The target is an HTH HARE-type domain-containing protein from Flavipsychrobacter stenotrophus.

Target sequence: MICRIFIEFNYSVMEINENLIKSYQLKIRKLNTKLLEKQKQLDEANDQMKNLLSEMEILKKQVGLNKRLENQYNHRDTWINKIAFIIATANKPLRSVDIIALLLMKEPVLEQKTSKEKFISAFLNIAVKYNRLIPFKLRGIRGNFYCLPQWMDQEGNPEIEMLAKIR

Starting binder sequence: MSKKEVEKLLREQLKSFKARLAQLRENGELEEESVLNLELEVEFKLDEYESQVDGKVFKEIRKEVKEAAKEFAREAEAQ

Predicted complex (target, then binder):
Amino acid sequence: MICRIFIEFNYSVMEINENLIKSYQLKIRKLNTKLLEKQKQLDEANDQMKNLLSEMEILKKQVGLNKRLENQYNHRDTWINKIAFIIATANKPLRSVDIIALLLMKEPVLEQKTSKEKFISAFLNIAVKYNRLIPFKLRGIRGNFYCLPQWMDQEGNPEIEMLAKIR
Amino acid sequence: MSKKEVEKLLREQLKSFKARLAQLRENGELEEESVLNLELEVEFKLDEYESQVDGKVFKEIRKEVKEAAKEFAREAEAQ
């Protein structure tokens, strides 16, 4: 025999259970929202990491290329060939002061010379005489720039791309 | 180093210079650019010792380098 008090008690328990279910559903929705936010943050961090790895790979390639070019320098070569190699490796026209600075990194014996400028200028003069290098001047800059012949245009001027590298 | 030791070193440089030019000629590689390049290398080397040797000896050796360079350059031009 079920009395009215027992029936009313069961409806109260049922209502409490329904409220608990609704409370759990709300908590699950909040957790799902937080999960989606964390997923978005993770995706953004992964994209940023991919971009940095790509930039790093480009830089590693440039460093490796520069090391390969540096290893081709021949210490037993003539000074004219050494100067031409320095200009070619720099991939832009250079002044004598720039050539000397770069040569000092590869040839410490130059530091012992009383006049490095005189020494290097003598070889630059020969290189110009025999068309190994082409000198030119830029307005407002003292001294000659020295250019490889293959960087000159048909009019006898340095190519615009090479001039842009000086600036 | 003594002046006599420096003089001996400079005379060895002159001998080596002439030998290097003769080797270029023997190999068929005698060119004016190559002669001038070798001449400049030797002259700058000699000039490092100018103050350490008798002035007359230095001028004599320097003159011999210049004369040898002119002779080989003239031969290279004639080819």
């Amino acid at each position: 025999m079920i009395c009215r008090i027992f029936i009313e008690f069961n409806y109260s328990v049922m209502e409490i259970n329904e409220n608990l279910i609704k409370s759990y559903q709300l908590k699950i929705r909040k957790l799902n929202t937080k999960l989606l936010e964390k997923q978005k943050q993770l995706d953004e961090a992964n994209d940023q990491m991919k971009n940095l790895l790509s930039e790093m790979e480009i830089l590693k390639k440039q460093v490796g290329l520069n090391k390969r070019l540096e290893n081709q320098y021949n210490h037993r070569d003539t000074w004219i060939n050494k100067i031409a190699f320095i200009i070619a490796t720099a991939n832009k026209p250079l002044r004598s002061v720039d050539i000397i600075a770069l040569l000092l990194m590869k040839e410490p014996v130059l530091e012992q010379k009383t006049s490095k400028e005189k020494f290097i200028s003598a070889f630059l003069n020969i290189a110009v005489k025999y068309n190994r290098l082409i000198p030119f001047k830029l307005r407002g800059i003292r001294g000659n720039f020295y250019c490889l012949p293959q960087w000159m245009d048909q009019e006898g001027n340095p190519e615009i791309e090479m001039l842009a590298k000086i600036r | 180093m003594s002046k006599k030791e420096v003089e001996k070193l400079l005379r060895e440089q002159l001998k080596s210079f002439k030998a290097r030019l003769a080797q270029l000629r023997e190999n068929g590689e005698l060119e004016e650019e190559s002669v001038l390049n070798l001449e400049l290398e030797v002259e700058f080397k000699l000039d490092e010792y100018e103050s350490q040797v008798d002035g007359k000896v230095f001028k004599e050796i320097r003159k011999e380098v210049k004369e040898a360079a002119k002779e080989f350059a003239r031969e290279a031009e004639a080819q």

All structures and changes in binding described here were computed, and none was measured.

With E32P and F44M, predicted binding worsened relative to the starting design. Both positions lay in the binder's second helix, where proline could have disturbed the backbone. Neither binder could be placed reliably on the target, so contacts offered no explanation. The start remained the best design so far.

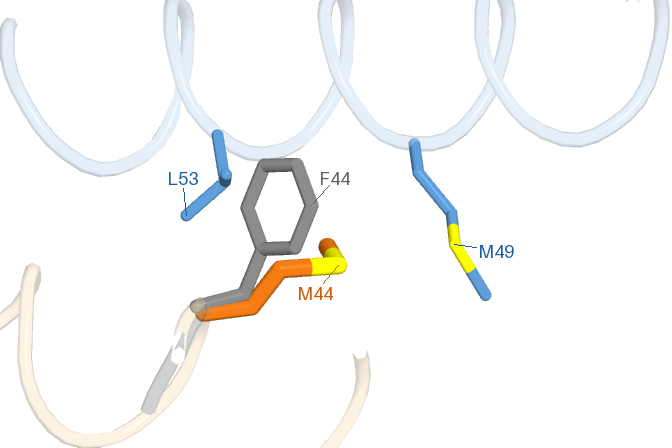
F44M near target Met49 and Leu53, with the old binder laid onto the new pose, the old side chain in gray, the new one in orange and target residues in blue. Only one of the repeated predictions is pictured each time, with dashes for its possible hydrogen bonds; the description keeps to bonds found in a majority of the models.

The short version for L36A with I61L: binding was likely much better. The binder now took up a well-defined position, with Ala36 in its second helix resting against target Ile126, while Leu61 in its third made no lasting contact. The smaller alanine may have let the second helix approach more closely, although neither substitution was tried alone. Both were carried forward.

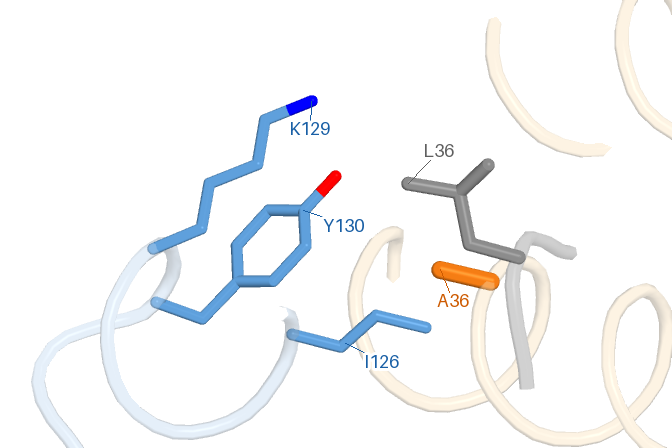
L36A beside target Ile126, Lys129 and Tyr130.

The N37F and E41S variant was predicted to bind far less strongly than the best design so far. Binder Asn37 had nestled against target Thr78, Ile80 and Phe123 and hydrogen-bonded to the backbone of Trp79 and Ile80, while binder Glu41 had touched Trp79 and Phe123. The variant had no dependable placement. Phenylalanine's side chain cannot make those hydrogen bonds, and serine has little reach, so either could have contributed.

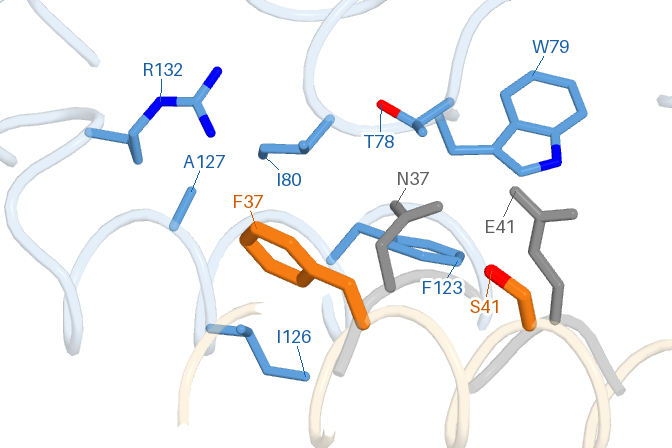
N37F and E41S near target Thr78, Trp79, Ile80 and Phe123.

With E48L on the binder, computed affinity decreased sharply. Glu48, farther along the second helix, had formed a salt bridge with Lys113 in a target loop. Leucine has no charge to pair with lysine, and this substitution alone left the binding position uncertain, suggesting that the salt bridge helped anchor the helix.

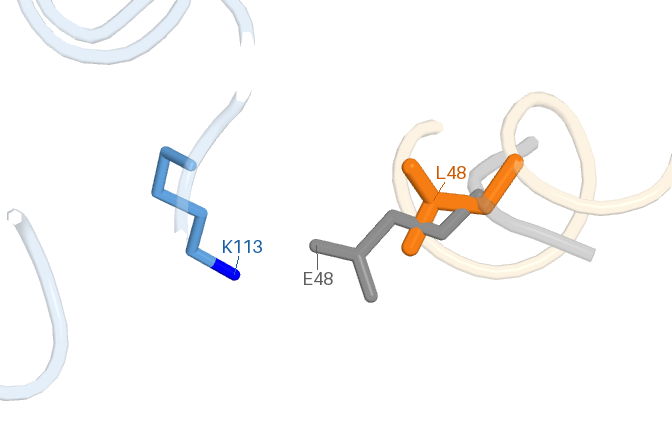
E48L beside target Lys113.

Where A36I and F44I were made, expected affinity fell steeply. Binder Ala36 had met target Ile126, and binder Phe44 had lain against target Phe119 and Ala122. No clear arrangement survived. Isoleucine may have crowded position 36 or been a poor replacement for the flat ring at 44, and its branching near the backbone suits helices less well than alanine does.

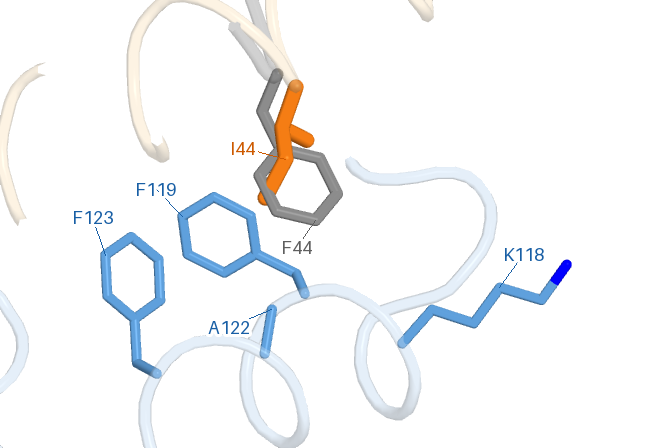
F44I near target Lys118, Phe119, Ala122 and Phe123.

Modelled binding with E32W and L40V worsened greatly. Binder Glu32 had leaned on target Tyr130, and binder Leu40 had covered a hydrophobic patch formed by target Ala122, Phe123 and Ile126. The variant could not be positioned with confidence. Tryptophan added considerable bulk and valine shortened the reach into the patch, but their effects could not be separated.

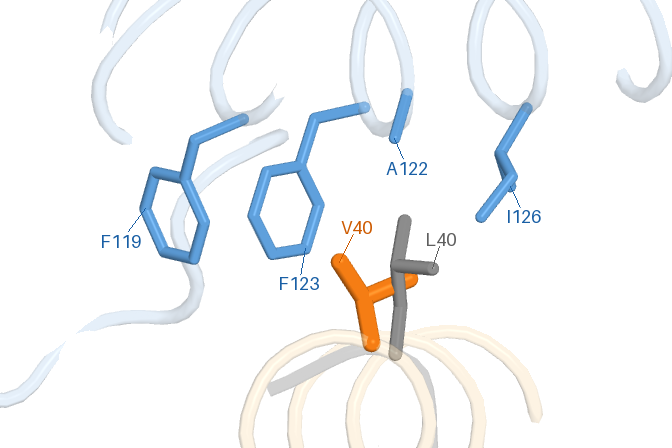
L40V near target Phe119, Ala122, Phe123 and Ile126.

For E32R with E33Q, the verdict was likely worse binding. Binder Arg32 still touched target Tyr130. Binder Glu33 had contacted target Ile80, Tyr130 and Arg132, forming a salt bridge with the arginine; Gln33 lost Ile80 and exchanged the salt bridge for a hydrogen bond. Removing negative charge and adding positive charge near Arg132 plausibly weakened the attraction.

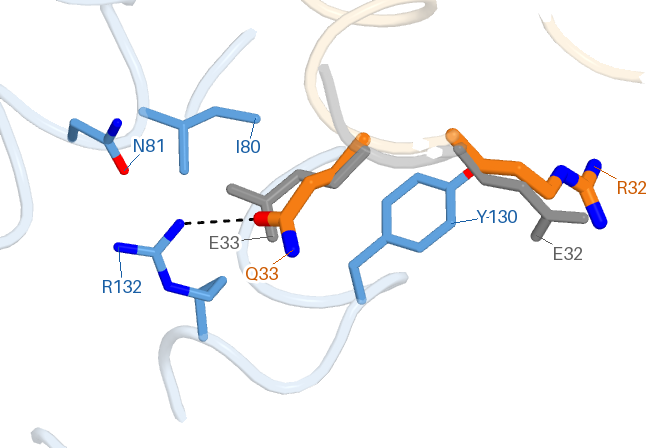
E32R and E33Q near target Ile80, Tyr130 and Arg132.

The variant with E33Q and F44M was predicted to bind much more weakly than the best design so far. It gave up both the charge that paired with target Arg132 and the ring that met target Phe119 and Ala122, and its placement became unreliable. Gln33 had allowed a defined complex in the preceding design, which cast some suspicion on the flexible methionine without isolating its effect.

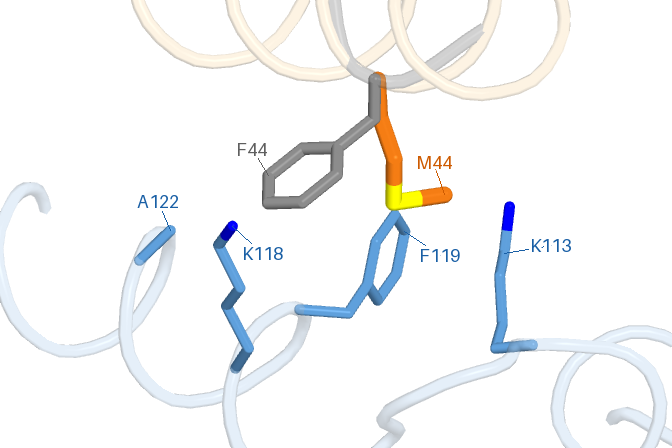
F44M near target Phe119 and Ala122, with the variant laid onto the earlier design's pose.

With A36Y and L40M on the binder, predicted affinity dropped a long way. Ala36 and Leu40, a helical turn apart, had both touched target Ile126, and the variant found no convincing fit. Tyrosine may have been too large for the space alanine occupied, though the accompanying methionine could also have played a part.

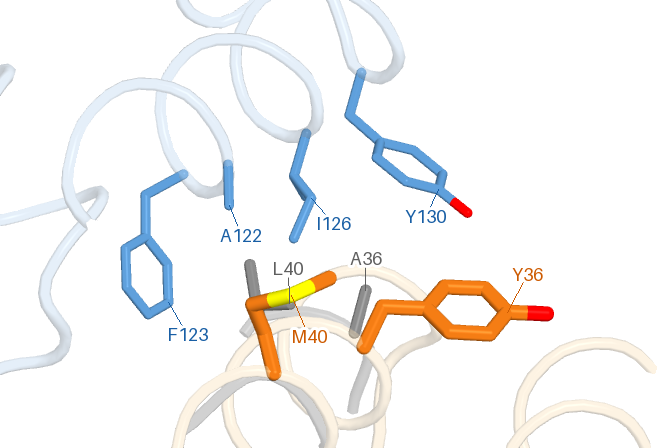
A36Y and L40M near target Ala122, Phe123, Ile126 and Tyr130.

Where N37R and E41Y were introduced, computed affinity declined heavily, and no trustworthy complex emerged. Binder Asn37 had hydrogen-bonded to the backbone of target Trp79 and Ile80, where a long, positive arginine probably made a poor partner. Tyrosine also put a bulky ring where binder Glu41 had met target Trp79 and Phe123.

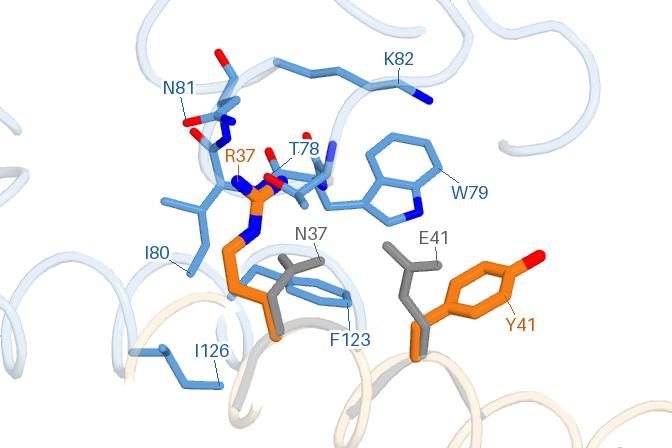
N37R and E41Y near target Trp79, Ile80 and Phe123, with the variant laid onto the earlier design's pose.

Predicted binding with L40F and E41D became much worse, leaving the binder's position unresolved. Phenylalanine may have overfilled the space that binder Leu40 occupied against target Ala122, Phe123 and Ile126. Aspartate kept the charge of binder Glu41 but may have been too short to reach target Trp79.

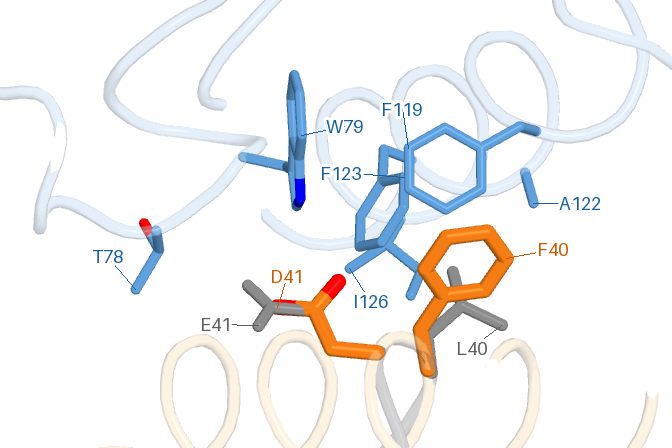
L40F and E41D near target Trp79, Ala122, Phe123 and Ile126, with the variant laid onto the earlier design's pose.

In short, L40T likely left binding unchanged. Binder Thr40 lost leucine's contact with target Ala122 but kept those with Phe123 and Ile126, so the position apparently tolerated a smaller, partly polar residue. Since valine is similar in shape, this hinted that E32W had mattered in the earlier pairing with L40V. The best design so far kept Leu40.

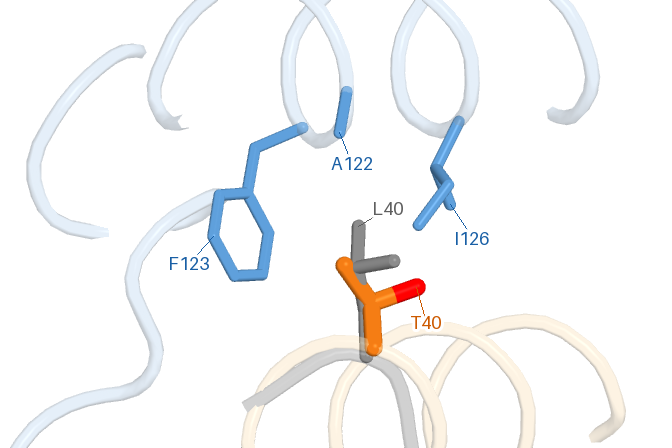
L40T beside target Ala122, Phe123 and Ile126.

The N37D variant was predicted to bind far more strongly than the best design so far. Binder Asp37 retained asparagine's contacts, including the hydrogen bonds to the backbone of target Trp79 and Ile80, and now also nestled against Trp79. Binder Glu41 gained a hydrogen bond to Trp79 while losing touch with target Phe123. Trp79 and Ile80 begin a target helix, where exposed backbone NH groups favor a negative charge, so aspartate probably capped that helix better than asparagine had. N37D was carried forward.

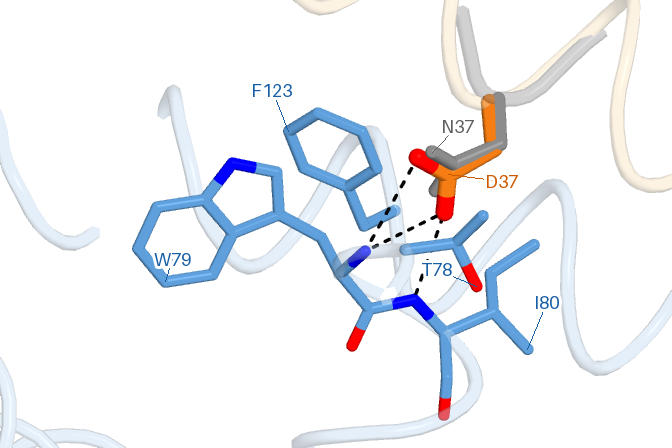
N37D beside target Thr78, Trp79, Ile80 and Phe123.

With E48W on the binder, expected affinity decreased relative to the best design so far. Trp48 touched target Thr114 but gave up glutamate's salt bridge with target Lys113. As with leucine at this position, a hydrophobic side chain apparently could not make up for the lost charge pair.

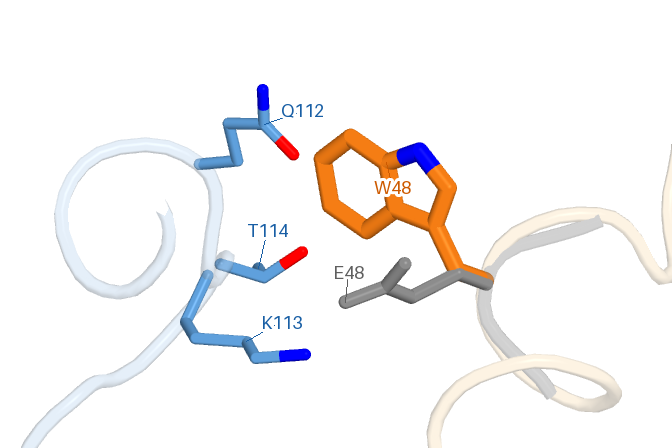
E48W near target Gln112, Lys113 and Thr114.

Where L40Y and E41I were made, modelled affinity slid markedly, and the binder no longer had a dependable placement. Tyrosine brought a large ring to the target's Ala122, Phe123 and Ile126 patch, and isoleucine could not reproduce the hydrogen bond from binder Glu41 to target Trp79. Crowding, the missing bond or both may have been responsible.

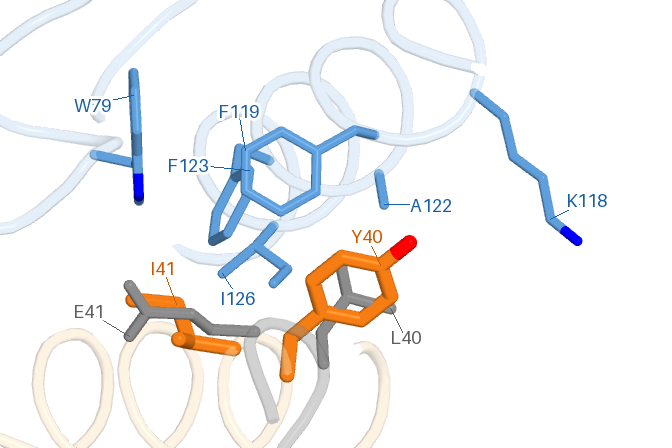
L40Y and E41I near target Trp79, Ala122, Phe123 and Ile126.

Computed binding with R20I and E41K worsened substantially. Arg20, in the binder's first helix, had hydrogen-bonded to the backbone of Arg76 in a target loop, whereas Ile20 made no sustained contact. Binder Lys41 touched target Trp79 and Phe123 but lacked glutamate's hydrogen bond to Trp79. Either lost bond, or the charge reversal at 41, could have accounted for the decline.

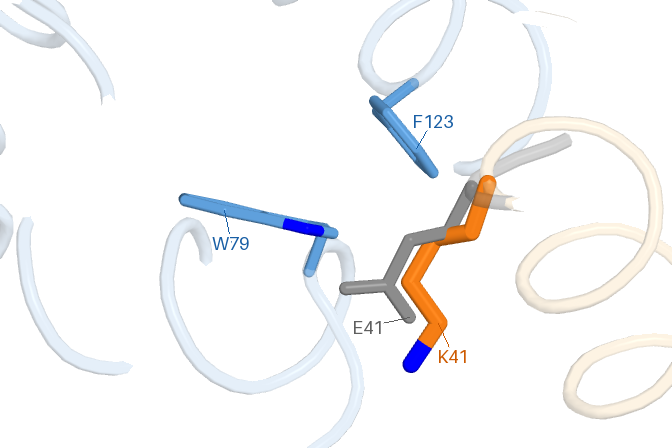
E41K beside target Trp79 and Phe123.

The summary for R20K with F44K was likely much worse binding. Binder Lys20 kept the positive charge but not the hydrogen bond to the backbone of target Arg76, perhaps because it lacked arginine's reach. Binder Lys44 still touched target Phe119 but lost Ala122, and it placed a charge on a hydrophobic surface. The share of each substitution remained unknown.

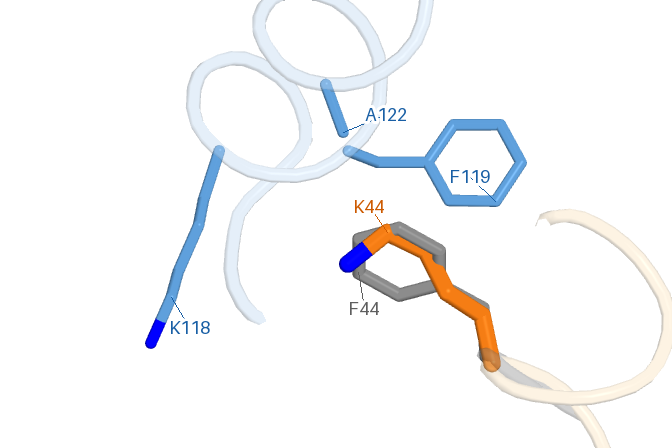
F44K near target Lys118, Phe119 and Ala122.

The K3Q variant was predicted to bind about as strongly as the best design so far. Neither lysine nor glutamine at this position in the binder's first helix kept any regular contact with the target, consistent with the lack of effect. The substitution was not retained.

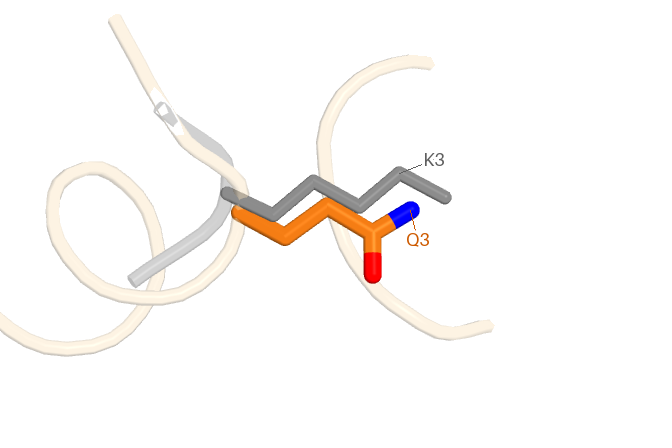
K3Q, with no target residue close enough to be drawn.

The best design overall carried L36A, N37D and I61L. It had a confidently modelled interface and was predicted to bind far better than the start.

Final binder sequence: MSKKEVEKLLREQLKSFKARLAQLRENGELEEESVADLELEVEFKLDEYESQVDGKVFKELRKEVKEAAKEFAREAEAQ

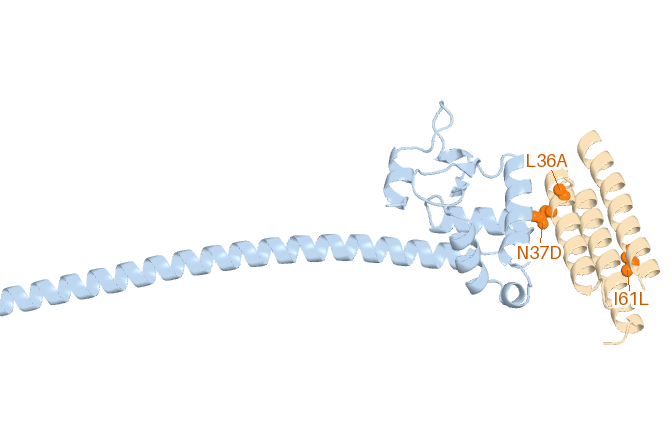
The whole final complex, with the target in pale blue, the binder in pale orange and the side chains that differ from the start as orange spheres.

The predictions favored a binder that laid one face of its second helix along the target, with a hydrophobic middle and acidic residues on either side. The clearest preferences, each tested alone, were aspartate at binder position 37, against the backbone of target Trp79 and Ile80, and glutamate at 48, paired with target Lys113. At 40, leucine or threonine served about equally against target Phe123 and Ile126.

The remaining preferences rested on paired substitutions and were less certain. They were a small alanine at binder position 36 against target Ile126, phenylalanine at 44 over target Phe119 and Ala122, and glutamates at 32, 33 and 41 facing target Tyr130, Arg132 and Trp79 respectively. From the binder's first helix, Arg20 reached the backbone of target Arg76. The predictions disfavored designs that put bulky residues at 36 or 37, placed rings at 40, replaced Phe44 or Arg20, or removed or reversed the negative charges along the binding face.